How does a protein grip a surface where charged and oily groups sit side by side? Burying nonpolar side chains pays, but a polar group stripped of water needs a new partner. Our site, on a DUF6878 domain-containing protein from Rhodobacterales, poses this problem across helices, loops and a short strand. The binder is a nanobody, and both chains are numbered sequentially, without an antibody scheme. All structures here are computed, and all binding outcomes are predictions drawn from them, not measurements.

Target: MDLSDINTRMEQMARERKEQLKAVRTTMLGVLREAGVTQIEASYDGYGDSGNVNDVIIKPKGSKLNAEQDKRLKDFLWDVPYSLHPGFEINEGGYGEVIWDVLEDKIDVSHVARFVDTDHYDHEDV

Starting nanobody: EVQLVESGGGVVQPGGSLRLSCVASRIEFGLGNMAWYRQTPGNQRDWLATISSLGLTFYADSVKGRFTVSRDNAKNTVYLQMNSLRPEDTALYYCRDPRNGYWGQGTLVTVSS

In silico complex, binder last:
């Protein structure tokens, strides 16, 4: 298998990932709209080889999802930034926010990747 | 509370193949996202591959084309098929949910002639 064949297969896999994620999004959107949800805000953080979706805010307050729906929502909210930056939880990691405008069906992701930089100092004849 | 056990490691010659397994217990609502990592002494862990609860797969550049991640939800098991193994693939291999997992003991893969 040469590099051209590998690149073609990777591009196909990327398209398939987008389509599957879109299908989940469509299903979840229906659930959210039926529950009267207008917006979802969530933060996520990955560091030290581990991560989570935190601080999920569902608007308006009092919108009710059952336990299974809540888990599926959190899985989706993780999978969105993860599909953009796979493996972002490792080492210095990254973090960000997902904002889903349910009425307009618009998802925005703001992702921050961390890295290590160094400063160099020389001291002679101390 | 999910418990994860890696297995299938061993000694193999360069160019050989191994299949690793990751079995989960004490899970609710089935397996979530599962990822494979590896580590050599004195180094940070490397992420290798992830399979989502939906079956979506992601691979690090270093293993694309050689490693394949898959899942069997009925057995609460995730697999890592490793082909065309090289000496630099020698490491402890771990599986874990990127969101909620604790590190287990791992399974050792040694690639040597």
């Amino acid at each position: 298998m040469d590099l051209s064949d590998i690149n073609t297969r990777m591009e196909q896999m990327a398209r398939e990932r987008k389509e599957q994620l879109k299908a989940v999004r469509t299903t979840m959107l229906g659930v959210l709209r039926e529950a009267g949800v207008t917006q979802i805000e969530a933060s996520y953080d990955g560091y030290g080889d581990s991560g989570n979706v935190n601080d999920v805010i569902i608007k308006p307050k009092g919108s009710k999802l059952n336990a299974e729906q809540d888990k599926r929502l959190k899985d989706f909210l993780w999978d969105v930034p993860y599909s953009l930056h796979p493996g972002f939880e490792i080492n210095e990691g990254g973090y960000g926010e997902v904002i889903w405008d349910v009425l307009e069906d618009k998802i925005d992701v703001s992702h921050v990747a961390r890295f290590v930089d160094t400063d160099h100092y020389d001291h002679e004849d101390v | 509370e999910v418990q994860l056990v890696e297995s299938g490691g061993g000694v193999v010659q360069p160019g050989g193949s191994l299949r690793l397994s990751c079995v989960a217990s004490r899970i609710e609502f089935g397996l979530g996202n599962m990822a494979w990592y590896r580590q050599t002494p004195g180094n940070q862990r490397d992420w290798l591959a992830t399979i989502s609860s939906l079956g979506l797969t992601f691979y690090a550049d270093s293993v694309k084309g050689r490693f394949t991640v898959s899942r069997d939800n009925a057995k609460n098991t995730v697999y890592l098929q490793m082909n065309s193994l090289r000496p630099e693939d020698t490491a402890l291999y771990y599986c874990r949910d990127p969101r909620n997992g604790y590190w287990g003991q791992g399974t050792l893969v040694t690639v040597s002639s």

Every change is made in the nanobody, on the current lead, which at first is the starting design.

We begin with R96→L in CDR3. The arginine lies against target D49 and S50 and hydrogen-bonds to the D49 backbone. Model output for this change is impaired binding, so the lead stays. No reliable bound arrangement emerges. Leucine offers neither a hydrogen-bonding side chain nor a positive charge, and this acidic loop probably favors one or both.

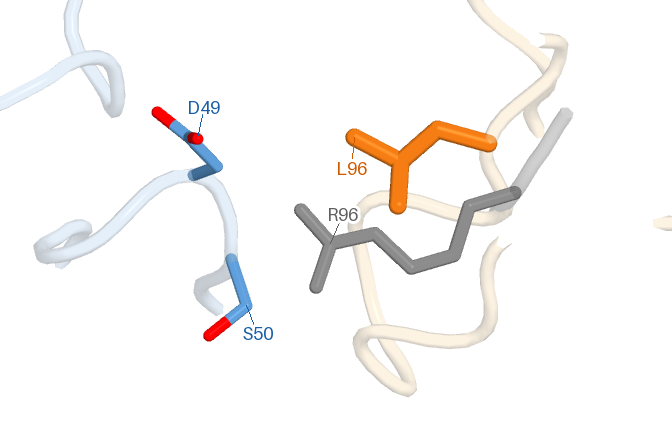
R96→L beside target D49 and S50, with the old side chain gray, the new one orange and target residues blue. Here and below, any dashes link polar atoms that lie close in one sampled model; only those that persist from model to model count as bonds in the text.

Next comes F29→D in CDR1, where the phenylalanine rests against target K71. Think of this as a predicted upgrade to binding; it becomes the current lead. The aspartate finds no steady partner, and the salt bridge from binder R45 to target D49 disappears. The contacts do not explain the gain.

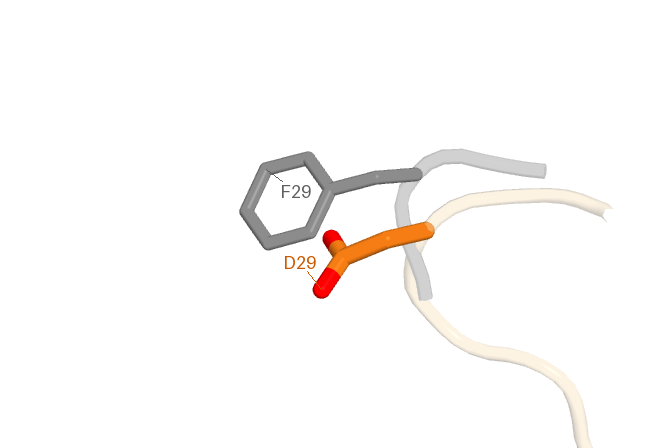
F29→D, with the old binder overlaid on the new pose and no target residue near enough to draw.

S53→G/G55→A alters CDR2, where the serine hydrogen-bonds to target D75 and the glycine grazes target Q20. Set against the lead, predicted affinity comes out about even, and the pair is not kept. Both new residues only brush those partners, while contacts elsewhere are reshuffled. The serine's bond appears dispensable, or its loss is offset.

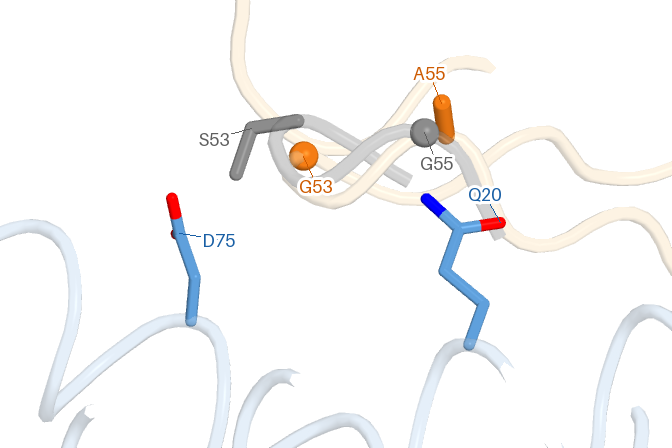
S53→G/G55→A with target Q20 and D75.

N33→Y replaces a CDR1 residue in light contact with target W78 and D79. The model estimates diminished binding, and the lead stands. Tyrosine sits against both residues and hydrogen-bonds to D79, but binder S52 loses its own bond to that aspartate. A new contact may cost more than it earns when it displaces an existing one.

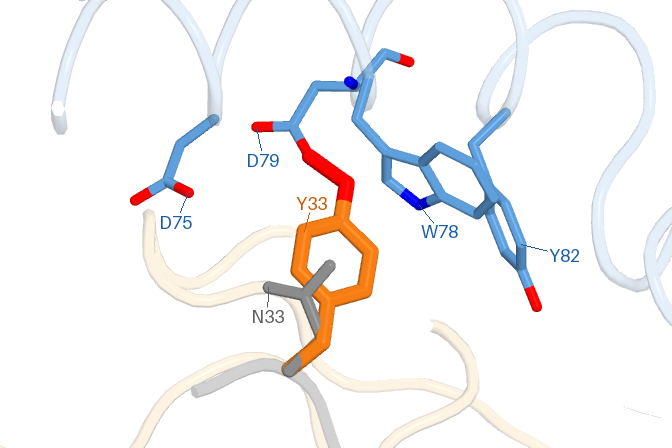
N33→Y with target D75, W78, D79 and Y82.

P98→I/R99→A changes neighbors in CDR3. Both old residues make backbone hydrogen bonds with target G51. The proline also touches target E89, while the arginine lies along target G51 and W78 and forms a salt bridge with D75. The prediction is improved binding, giving a new lead. Isoleucine keeps the backbone bond and contacts target S50, G51, W78 and E89; alanine just skims G51 and N52. Broader nonpolar packing may outweigh the lost salt bridge, though the two changes cannot be judged separately.

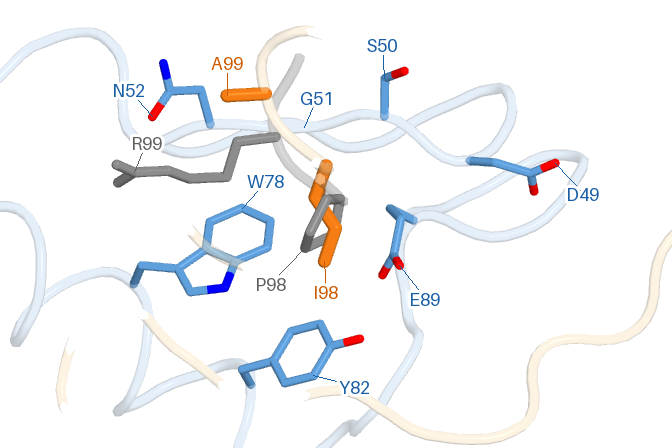
P98→I/R99→A with target S50, G51, N52, W78 and E89.

In F58→R/I98→S, the CDR2 phenylalanine starts out nestled among target R17, Y82, S83 and P86, and the isoleucine holds the contacts just described. Count this as a large predicted downgrade, not carried forward. The model cannot place the binder with confidence. Two nonpolar contacts are replaced at once, and a positive charge arrives near target R17, so either change could be responsible.

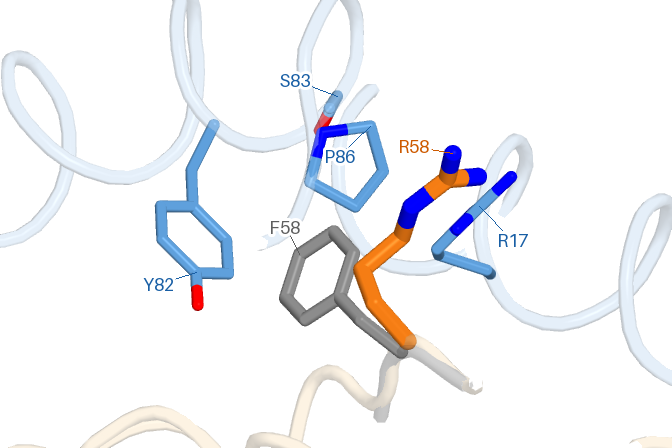
F58→R overlaid on the earlier pose, with target R17, Y82, S83 and P86.

T57→P concerns a CDR2 threonine that only grazes target R17. Its predicted affinity comes out ahead, and it takes the lead. Proline makes just faint contact with target R17 and Q20, while binder Q44 loses a hydrogen bond to target N91 and binder L56 loses its packing with R17. Contacts offer no explanation; an effect on loop shape is possible.

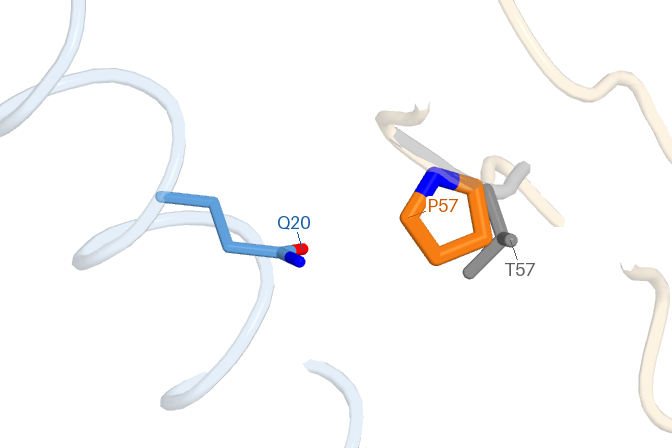
T57→P near target Q20.

I98→N acts alone on the side chain lying among target S50, G51, W78 and E89. The model estimates sharply diminished binding, and the lead is unchanged. No dependable complex is found. Asparagine is close to isoleucine in size but polar, which suggests that this spot beside the target's tryptophan needs a nonpolar partner.

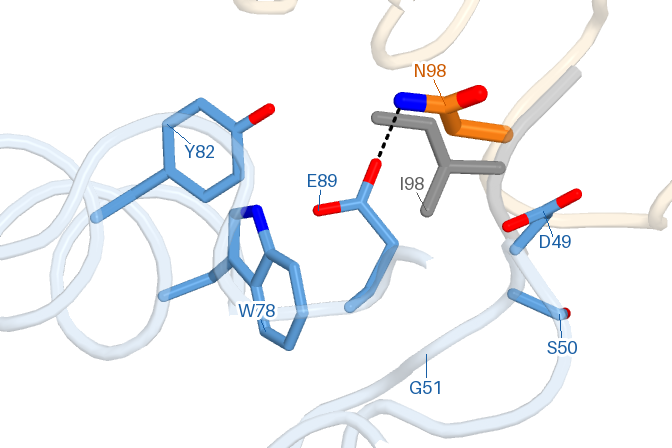
I98→N with target S50, G51, W78 and E89.

S52→Y/S53→T returns to CDR2, where S52 hydrogen-bonds to target D79 and S53 now only brushes target D75. Model output is severely impaired binding, so the pair is dropped. The binder's position becomes uncertain. A bulky ring may not fit where a small hydroxyl meets the helix, although the threonine could contribute too.

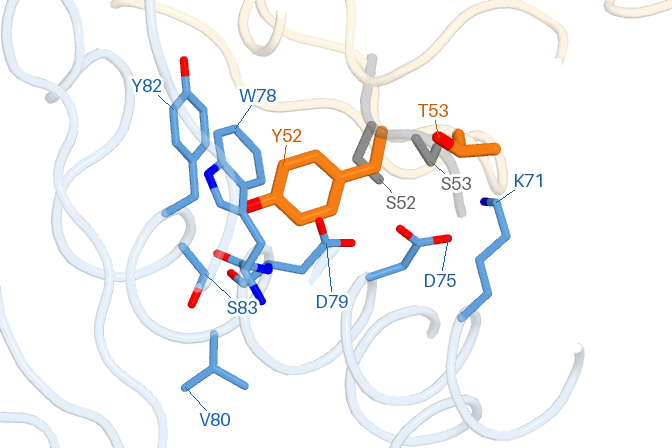
S52→Y/S53→T overlaid on the earlier pose, with target D75, W78, D79 and Y82.

P57→L exchanges the proline at the fringe of target R17 and Q20. Think of it as roughly neutral for predicted binding; proline stays. Leucine also makes only glancing contact with R17, and a few contacts shift elsewhere. Since it does about as well, proline's rigidity alone is unlikely to explain the earlier gain over threonine.

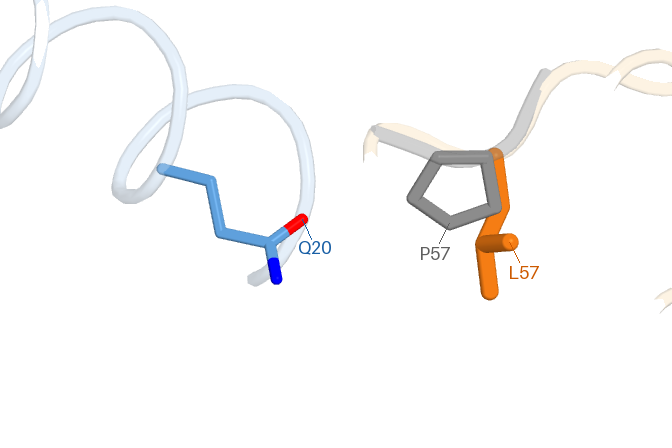
P57→L near target Q20.

L54→Y/I98→K involves the CDR2 leucine seated against target R72, D75 and F76, and the isoleucine beside target S50, G51, W78 and E89. Predicted affinity falls far behind the lead, which remains in place. No trustworthy binding mode appears. Lysine fits the pattern of poorly tolerated polar residues at binder position 98, so we learn little about the tyrosine.

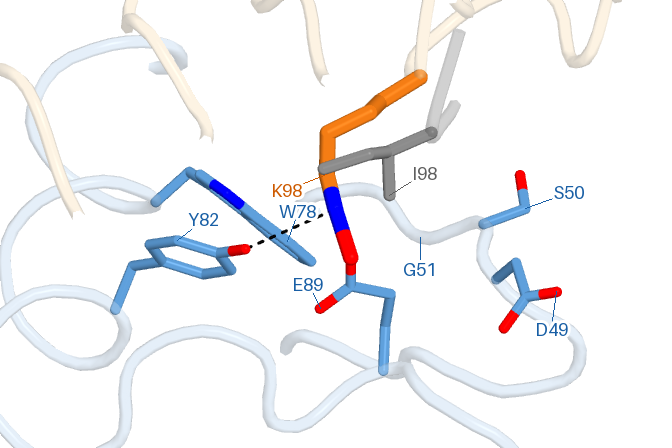
I98→K with target S50, G51, W78 and E89.

L54→R/G55→E swaps the same leucine, along with the glycine that skims target Q20. The model estimates a steep loss of binding, and neither change is kept. It settles on no clear complex. The pair puts charges where leucine met target F76 and removes a flexible glycine; either might upset the loop's fit.

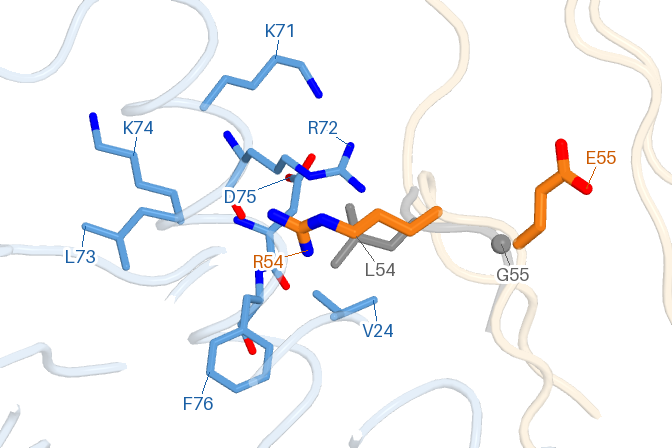
L54→R/G55→E overlaid on the earlier pose, with target V24, R72, D75 and F76.

For N33→I/S52→K, the asparagine now lies against target W78, and the serine bonds to target D79. The output is greatly impaired predicted binding, leaving the lead as it is. The docking is again unresolved. Lysine could in principle pair with aspartate, but it may be too long for the serine's space. The isoleucine's share is unknown.

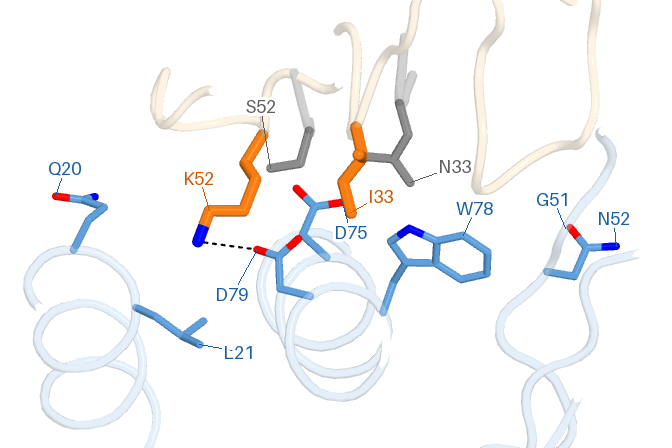
N33→I/S52→K with target G51, N52, W78 and D79.

L54→E/F58→R takes the leucine from target R72, D75 and F76, and the phenylalanine from target R17, Y82 and S83. Regard it as a major predicted downgrade, also set aside. The model gives no convincing placement. Each new charge would face a like one, glutamate near target D75 and arginine near target R17, while nonpolar packing is probably lost.

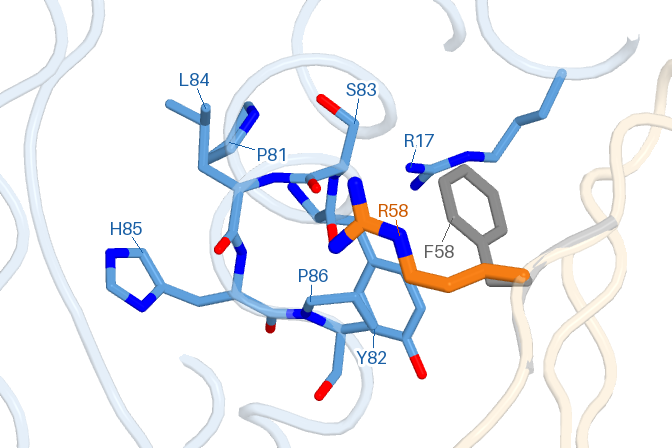
F58→R overlaid on the earlier pose, with target R17, Y82, S83 and P86.

N33→R/A99→S replaces the asparagine against target W78 and the alanine loosely touching target D49, G51 and N52. Predicted affinity comes out ahead, and this candidate becomes the lead. Arginine keeps the W78 contact and hydrogen-bonds to target N52 and the G51 backbone. Serine makes a backbone hydrogen bond to N52, and binder R96 gains a bond to target S50, although binder Y37 loses its bond to target E89. The richer network along the strand plausibly explains the pair's gain.

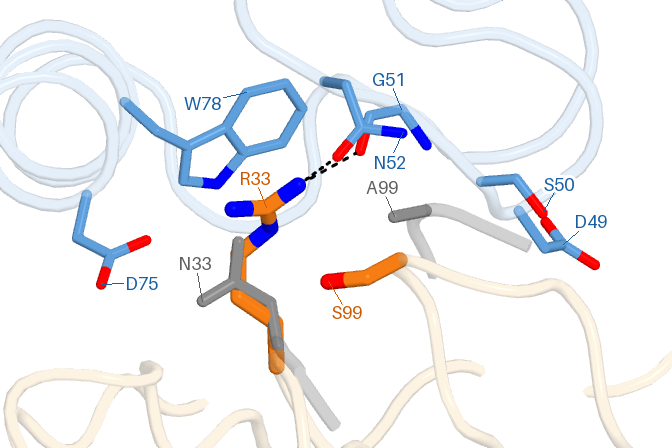
N33→R/A99→S with target G51, N52 and W78.

F58→Y/S99→N changes the ring among target R17, Y82, S83 and P86, and the serine whose backbone bonds to target N52. The model estimates boosted binding, and both changes are kept. Tyrosine preserves the ring's contacts and adds a hydrogen bond to target D79, which binder L54 now also touches. Asparagine retains the backbone bond. The added hydroxyl is an attractive explanation, but it is not tested alone.

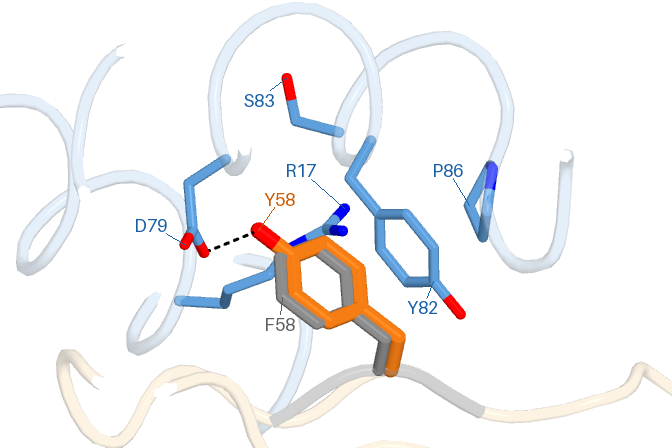
F58→Y with target R17, D79, Y82, S83 and P86.

This candidate is the best overall. It carries F29→D/N33→R/T57→P/F58→Y/P98→I/R99→N, has a confidently modeled interface, and is predicted to bind far better than the start.

Final nanobody: EVQLVESGGGVVQPGGSLRLSCVASRIEDGLGRMAWYRQTPGNQRDWLATISSLGLPYYADSVKGRFTVSRDNAKNTVYLQMNSLRPEDTALYYCRDINNGYWGQGTLVTVSS

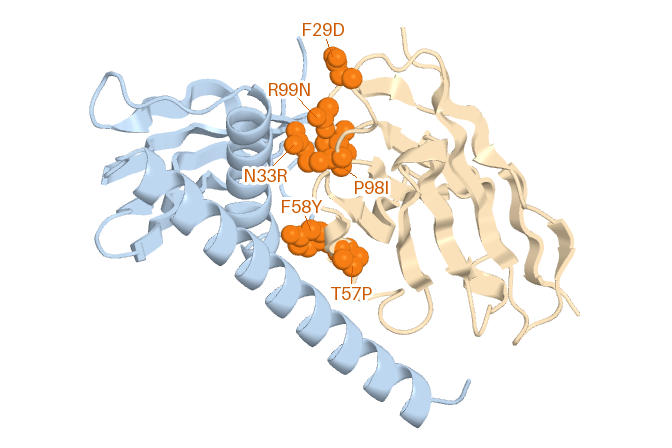
The final complex, with the target pale blue, the binder pale orange and side chains that differ from the start as orange spheres.

What, then, does this target want? Along its loop and strand from G48 to N52, the predictions favor hydrogen-bond donors, supplied by binder R96 and R33, together with backbone bonds from positions 98 and 99. At binder position 98 they favor a nonpolar side chain such as isoleucine. The clearest single-change evidence is at 96 and 98.

Against the helices, they favor an aromatic ring at binder position 58, leucine at 54 beside target F76, and a small hydroxyl at 52 for target D79, though all three lessons come from paired changes. Binder T50 and W47 also contact target Y82 and P86, respectively, but are never varied. Aspartate at 29 and proline or leucine at 57 are preferred over the starting residues, for reasons the contacts do not reveal.

The predictions argue against leucine at binder position 96, polar side chains at 98 and tyrosine at 33, and more tentatively against charges at 54 or 58 and bulk at 52. They tend to favor new hydrogen bonds that leave the existing packing and polar partners in place.